# A nanobody against a DUF6471 domain

The target was a DUF6471 domain-containing protein from Chitinibacteraceae: MEEPQESVNNEKKKQRQIAEDWEQHAKRILKAELVLSGMTYQVLANKLADMGIKDSPTAIANRISRGKFSFAFFLQCMAAMEVAEIQLKENRLSGPYSALSGLR

The starting binder was a nanobody of 117 residues: QVQLVESGGGLVQAGGSLRLSCAASGITGIIASMAWYRQDPGKQRALVARIFYYGNTKYDDSVKGRFTISRDNAKNTVHLQMNSLKPEDTAVYYCNAVRASDGTEYWGQGTQVTVSS

The two are predicted to dock like this:
Amino acid sequence: MEEPQESVNNEKKKQRQIAEDWEQHAKRILKAELVLSGMTYQVLANKLADMGIKDSPTAIANRISRGKFSFAFFLQCMAAMEVAEIQLKENRLSGPYSALSGLR
Amino acid sequence: QVQLVESGGGLVQAGGSLRLSCAASGITGIIASMAWYRQDPGKQRALVARIFYYGNTKYDDSVKGRFTISRDNAKNTVHLQMNSLKPEDTAVYYCNAVRASDGTEYWGQGTQVTVSS
């Protein structure tokens, strides 16, 4: 059994990889809705600004690309795109969601 | 097998109207957008109108206010209402569909629209 610092570092690497996989999944879900809406980041930024959420298109793109955005930010984007529902169990574009059966 | 079947083309006098329809079948998954393109002899196809899954639209400037694109997501159909037609609207019109999952484009065979003066 590994008890030294090496074992702690290996577990930290594993947890970072899991987090990165889920961040990629969140990114893909939000980007899929952008594709279905036909919006550019400029248009999304304009609609968010109309809702009182002031970010540059570049800042919005970076925020989405990192996949670490809050659920509140996700909801703001859904409102800006006028999306009332999404399906989580079937990935509209692709990603690890489809490999995680049972997320029904 | 994927099929895009256009209908509604034909001959019409200037100032008249036509309604183009296209039904897509055999495309797996969601169709991100559907569109109408036109092609003049010896030229590349040019976008006339596009409609996205949630209803956002884009139009060529020459048709704004005269043409209206609409789609039915349940039936995978797209329509182009063409009003106030001009002789310069004469072209072959092609239906286009883009699959959301991978961006694959599908094309119809085209329908002739001829506007006489």

In the starting complex, the binder's CDR2 loop lay against a target helix carrying E33, L36 and S37, and against the G38 that follows it. Binder I30, in CDR1, rested on target R92.

All structures and binding outcomes described here were computed by a predictive model, and none was measured. Each round mutated the baseline, the best binder up to that point. Residues are numbered sequentially along each chain, without an antibody numbering scheme.

## The three loops around the helix

Round 1 combined K58R in CDR2 with S101P in CDR3. The lysine had grazed target G38, and the serine had no steady contact. Following these mutations, the binder was predicted to bind less tightly. No reliable pose emerged, so the cause could not be traced, and the baseline stood.

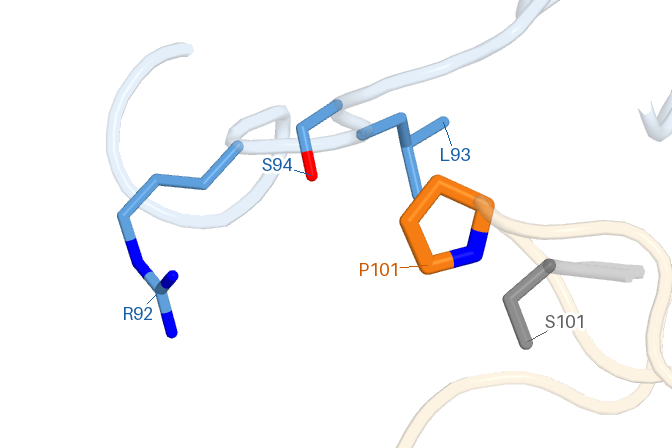
S101P beside target R92, L93 and S94, with the old side chain in gray, the new one in orange and target residues in blue. The close-ups each come from a single predicted structure, whose polar contacts are dashed; the text follows the consensus of the predictions, so the two can differ.

Round 2 paired I30D, replacing the isoleucine that lay on target R92, with S101K at the unengaged serine. The predicted result was that binding held. The pose shifted, the aspartate formed a salt bridge with R92, and the lysine brushed target L93 and S94. An exposed ion pair may gain little over the water it displaces. Neither mutation was kept.

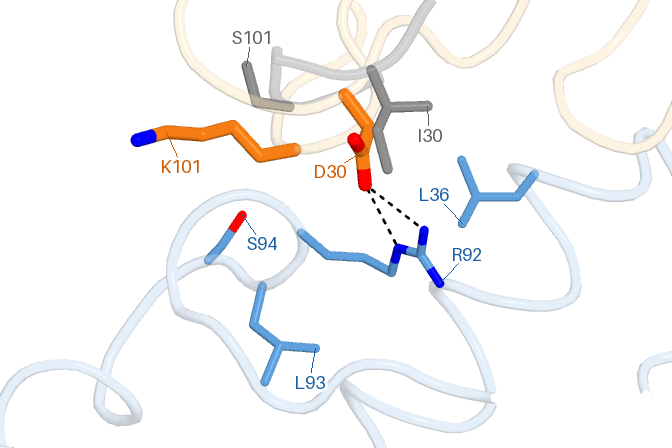
I30D and S101K with target L36, R92, L93 and S94.

Round 3 replaced the same two residues through I30Q and S101D. Carrying them, the binder was expected to bind like the baseline. In a shifted pose, the glutamine leaned on target L36 and the aspartate just reached target N91. Both positions seemed tolerant of polar side chains, and the baseline was retained.

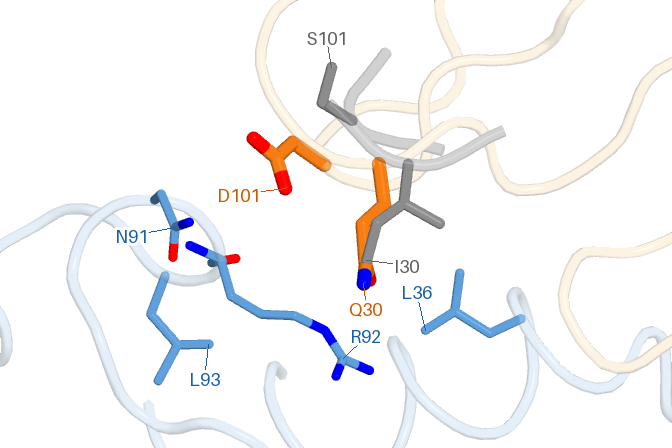
I30Q and S101D with target L36, N91, R92 and L93.

Round 4 introduced F52Y and Y53I in CDR2. The phenylalanine had covered target S37 and G38, while the tyrosine lay on target L36 and shared a backbone hydrogen bond with it. After these mutations, predicted binding was weaker, with no dependable pose. Either the added hydroxyl or the β-branched isoleucine could have disturbed the fit, and both were dropped.

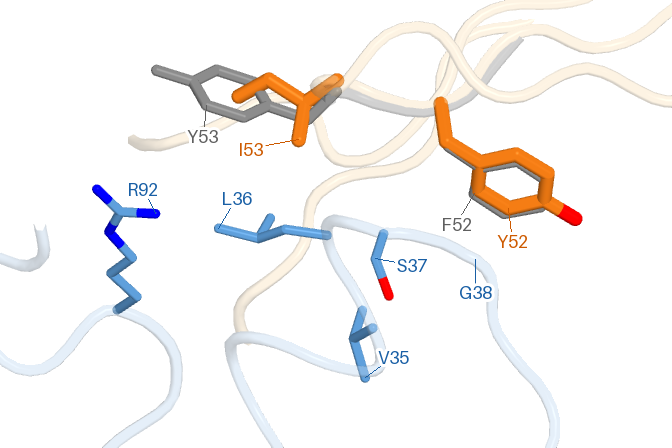
F52Y and Y53I, laid onto the earlier pose, with target V35, L36, S37 and G38.

Round 5 made A100L and S101Q in CDR3, where the alanine had only skimmed target L36 and the serine had no lasting partner. Predicted binding improved. The pose shifted, and the leucine settled against target A32, V35 and L36, while the glutamine made no steady contact. Covering this nonpolar face of the helix was the likely benefit, although the leucine was not tested alone. The pair entered the baseline.

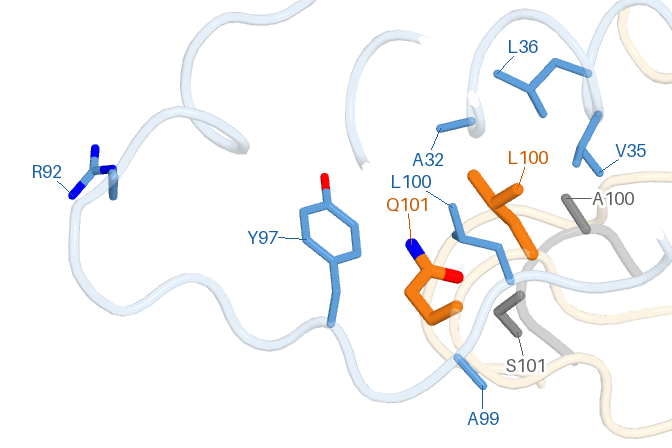
A100L and S101Q with target A32, V35, L36, R92 and Y97.

Round 6 tested G103V at a CDR3 glycine with no steady hold on the target. Carrying valine, the binder was predicted to bind worse than the baseline. The pose moved, but the valine found no partner, so contacts did not explain the loss. The loop may have needed glycine's backbone freedom, and glycine stayed.

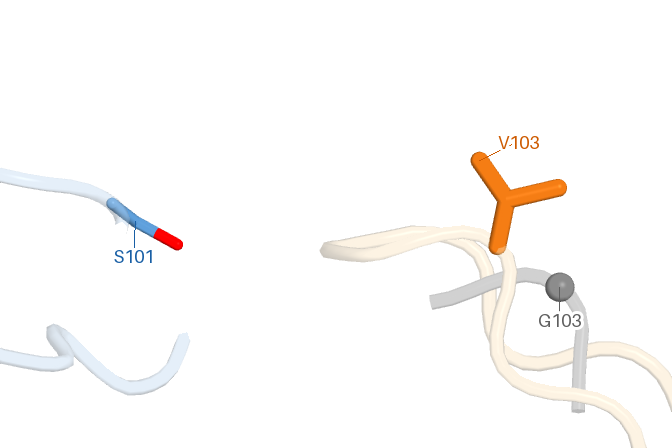
G103V near target S101.

## The end of the helix and its flanks

Round 7 joined F52A, removing the ring over target S37 and G38, to D102E at an unengaged CDR3 aspartate. Following this pair, the binder was expected to bind less tightly. The alanine barely reached target L36, S37 and G38, and the glutamate lay against target A99. Lost ring packing was a plausible cause, though the pair could not be separated. Neither was adopted.

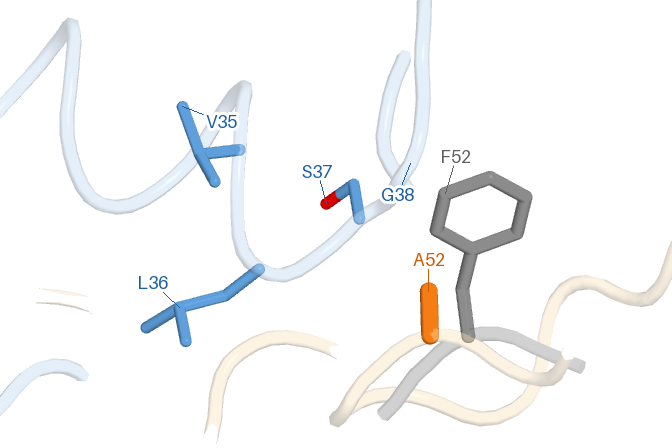
F52A with target V35, L36, S37 and G38.

Round 8 made Y53N alone, replacing the tyrosine that lay on target L36 and bonded to its backbone. The predicted consequence was a large loss of binding, and the complex could not be modelled with confidence. A small polar amide is probably a poor substitute for an aromatic ring against leucine. The tyrosine remained.

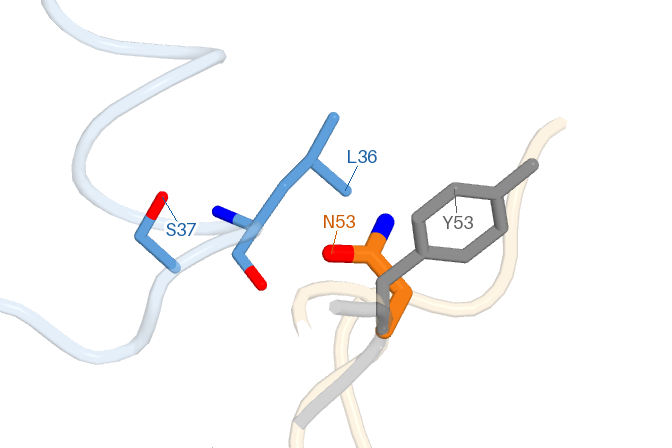
Y53N, laid onto the earlier pose, with target L36 and S37.

Round 9 tried F52R at the ring covering target S37 and G38. Carrying arginine, the binder was predicted to bind far worse than the baseline, and no trustworthy pose was found. Glycine leaves its backbone exposed, which suits a flat ring but offers a flexible cation no counter-charge. The mutation was discarded.

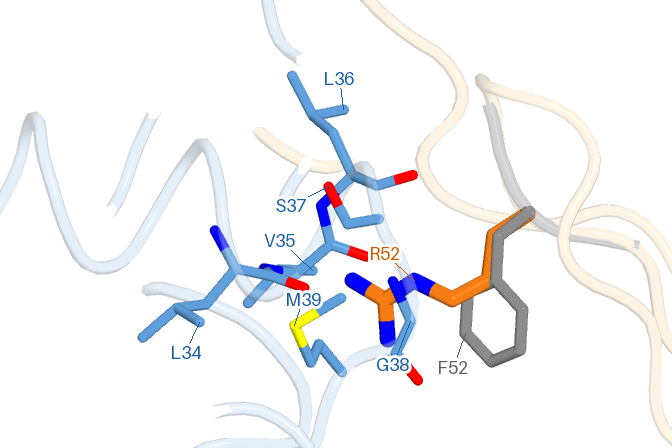
F52R, laid onto the earlier pose, with target residues L34 through M39.

Round 10 combined Q101F and G103S, at CDR3 residues that both lacked steady contacts. After these mutations, modelled binding was weaker. The phenylalanine reached target S94, while the serine stayed unengaged. As in round 6, losing the glycine may have strained the loop, but the phenylalanine could also have been responsible. The baseline stood.

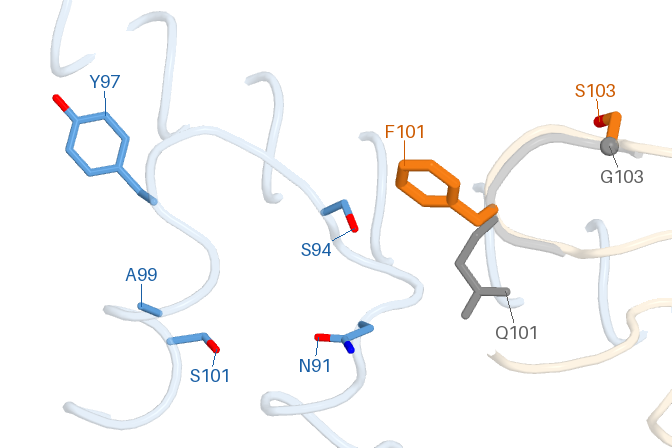
Q101F and G103S with target N91, S94, Y97, A99 and S101.

Round 11 enlarged the ring over target S37 and G38 through F52W. Predicted binding worsened. Tryptophan covered the same residues, so the contacts gave no explanation. The spot may have suited phenylalanine's particular size and shape, and phenylalanine was kept.

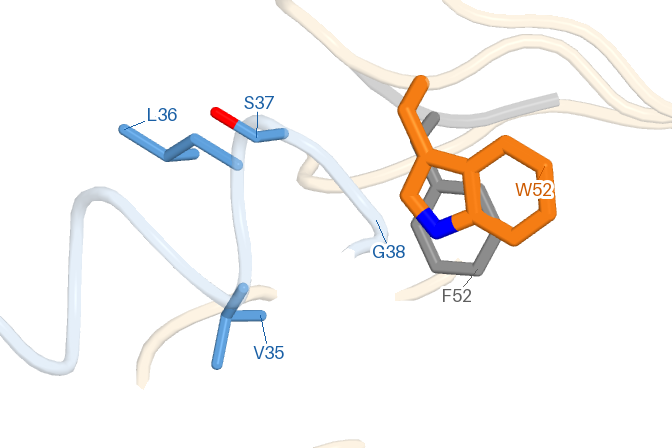
F52W with target V35, L36, S37 and G38.

Round 12 made I30V, shortening an isoleucine that by then only brushed target L36 and E90. Carrying valine, the binder was expected to bind like the baseline. A light touch on L36 remained, consistent with a peripheral position that contributed little. The mutation was not retained.

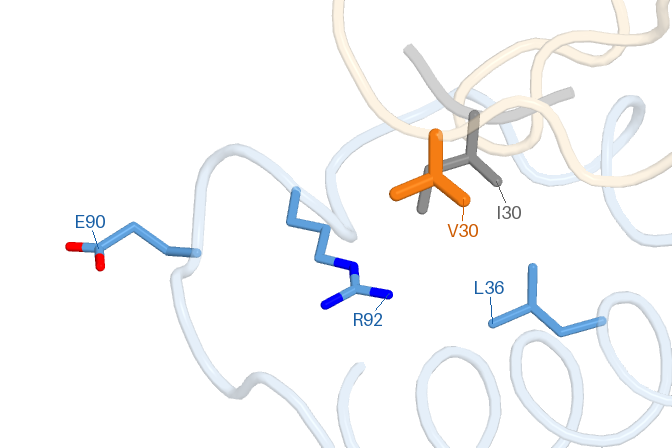
I30V with target L36, E90 and R92.

## The helix and the loops beyond it

Round 13 paired Y54R in CDR2 with T104P in CDR3. The tyrosine had hydrogen-bonded to target E33 and the backbone of L36, and lay against target L36, S37 and V83. The threonine had no steady contact. Following these mutations, the binder was predicted to bind more tightly.

In a shifted pose, the arginine preserved the packing and backbone bond, formed a salt bridge with E33, and hydrogen-bonded to the backbone of target E85. Its long stem and charged tip appeared to suit this partly nonpolar, partly acidic patch, despite the like charge of target R92 nearby. The proline made no steady contact but might have helped by stiffening CDR3, so the credit could not be divided. Both joined the baseline.

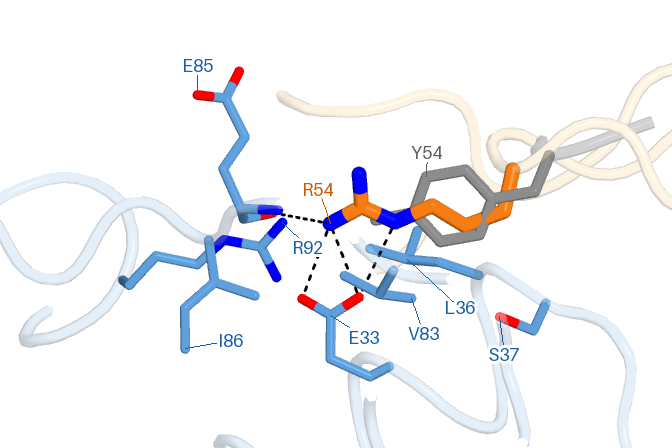
Y54R with target E33, L36, S37, V83, E85 and R92.

Round 14 introduced L100I and D102Y. The leucine had covered target A32, V35 and L36, and the aspartate had grazed target P96, S98 and A99. Predicted binding held. The isoleucine kept the helix contacts and added target Y97, and the tyrosine lay on P96. Backbone hydrogen bonds appeared from binder residues 99 to 101 to target S98, and from the tyrosine to P96. The contacts did not explain why this richer interface brought no gain, and the baseline was unchanged.

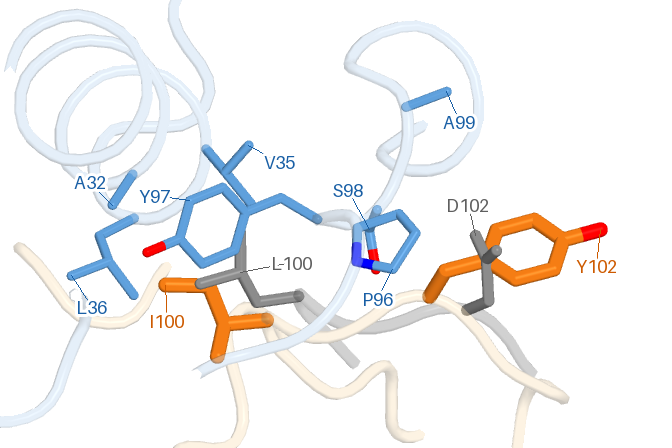
L100I and D102Y with target A32, V35, L36 and P96 through A99.

Round 15 combined A32V in CDR1 with F52L. The alanine had lightly touched target V35 and L36, and the phenylalanine covered target S37 and G38. Carrying the pair, the binder was predicted to bind far worse than the baseline. The valine pressed on V35, the leucine only skimmed the helix end, and the pose shifted. Binder Y53 and N56 lost their hydrogen bonds to the backbone of target L36 and S37, respectively. Either mutation might have unseated CDR2, and neither was kept.

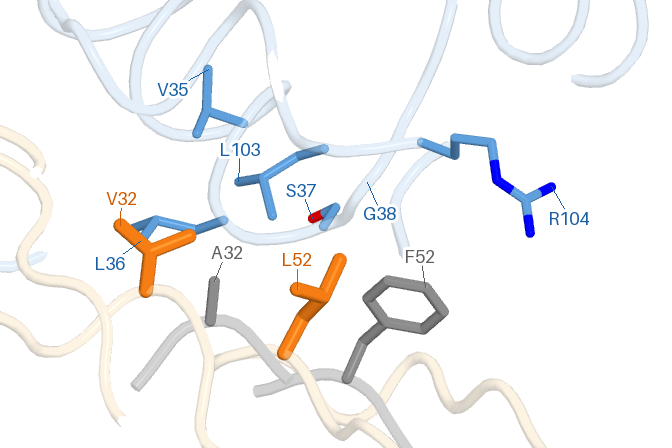
F52L and A32V with target V35, L36, S37, G38, L103 and R104.

Round 16 made D102S alone, at the aspartate that grazed target P96, S98 and A99. Following this mutation, the binder was expected to bind more tightly. The serine nestled against P96 and hydrogen-bonded to its backbone through both main chain and hydroxyl. The backbones of binder R99 and Q101 also gained bonds to target S98. Similar main-chain bonds had accompanied tyrosine in round 14 without benefit, so the short-reach hydroxyl may have been the difference, although that round also changed binder L100. D102S entered the baseline.

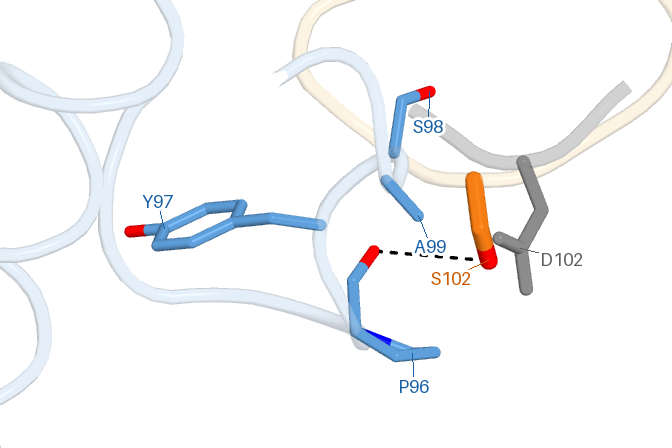
D102S with target P96, Y97, S98 and A99.

Round 17 paired S33T, at an unengaged CDR1 serine, with Y53V, at the tyrosine packed and bonded to target L36. Predicted binding worsened sharply. The threonine made no steady contact. The valine still touched L36 but lacked the backbone bond, and binder R54 lost its hold on target V83 and E85. Together with rounds 4 and 8, this suggested that the tyrosine helped position its neighbors, though the threonine could have contributed. Both mutations were dropped.

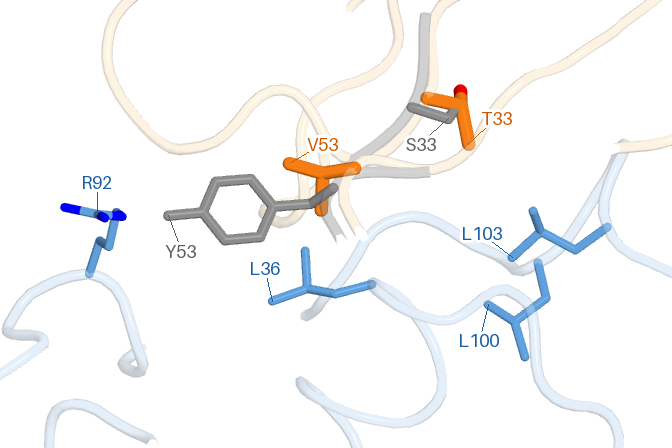
Y53V and S33T with target L36, R92, L100 and L103.

## CDR3 and the target's C-terminal tail

Round 18 tested E105D at a CDR3 glutamate without a steady partner. Carrying aspartate, the binder was predicted to bind like the baseline. The pose shifted, and the aspartate formed a salt bridge with target R104, which also met binder F52, K58 and V98. Meanwhile, binder R99 and L100 lost their bonds to target S98, and L100 left target Y97. One grip on the tail had apparently been traded for another, and the baseline stood.

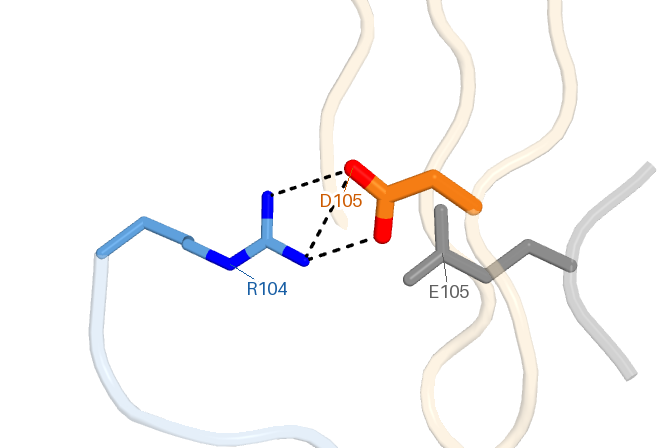
E105D with target R104.

Round 19 combined E105D with I31L in CDR1, and neither original residue had a steady contact. After these mutations, the binder was expected to bind about as tightly as the baseline. The leucine stayed unengaged, and the salt bridge to target R104 recurred in a shifted pose. Binder R54, R99 and L100 lost contacts with target E85, S98 and Y97, respectively, which again suggested an even exchange. Neither mutation was carried forward.

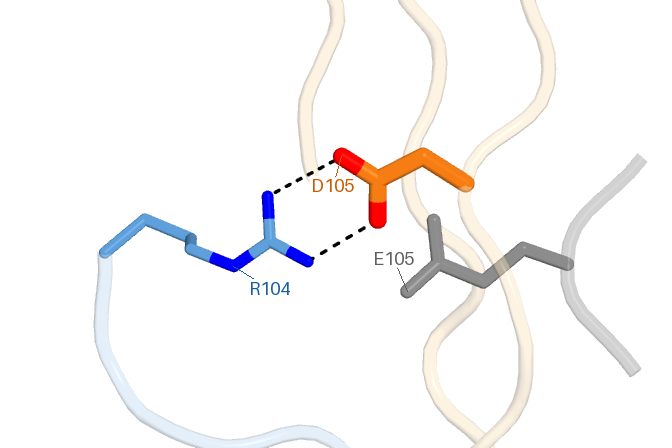
E105D, in the variant also carrying I31L, with target R104.

## The interface as a whole

The best design was the baseline set in round 16, carrying Y54R, A100L, S101Q, D102S and T104P: QVQLVESGGGLVQAGGSLRLSCAASGITGIIASMAWYRQDPGKQRALVARIFYRGNTKYDDSVKGRFTISRDNAKNTVHLQMNSLKPEDTAVYYCNAVRLQSGPEYWGQGTQVTVSS

It was predicted to bind far better than the starting nanobody, with moderate confidence in the modelled interface.

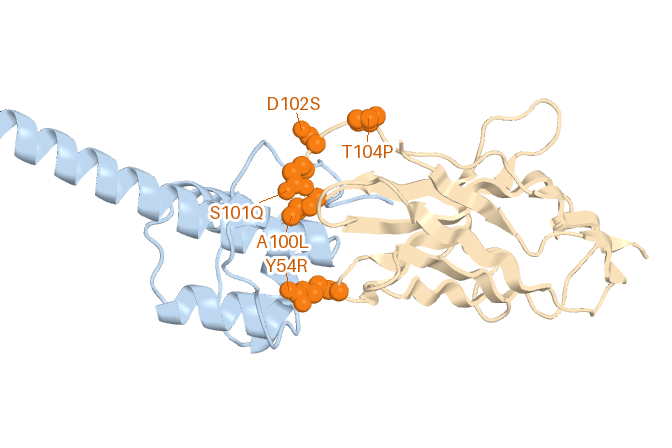
The final complex, with the target in pale blue, the binder in pale orange and the side chains that differ from the start as orange spheres.

The predictions favored a binder that gripped the helix around target L36 with both CDR2 and CDR3. In CDR2, they favored phenylalanine at 52 over target S37 and G38, tyrosine at 53 against L36, and arginine at 54 reaching target E33 and the backbone of E85. In CDR3, they favored a branched aliphatic side chain at 100 on target A32, V35 and L36, and a small hydroxyl at 102 beside target P96, with the loop's backbone bonded to target S98. The support for binder R54 and L100 came from paired mutations.

Replacing binder F52, Y53 or G103 was best avoided, since every variant that did so was predicted to bind worse. Binder position 30 tolerated varied side chains, and position 101 accepted several polar ones. New salt bridges to target R92 or R104 brought no predicted gain.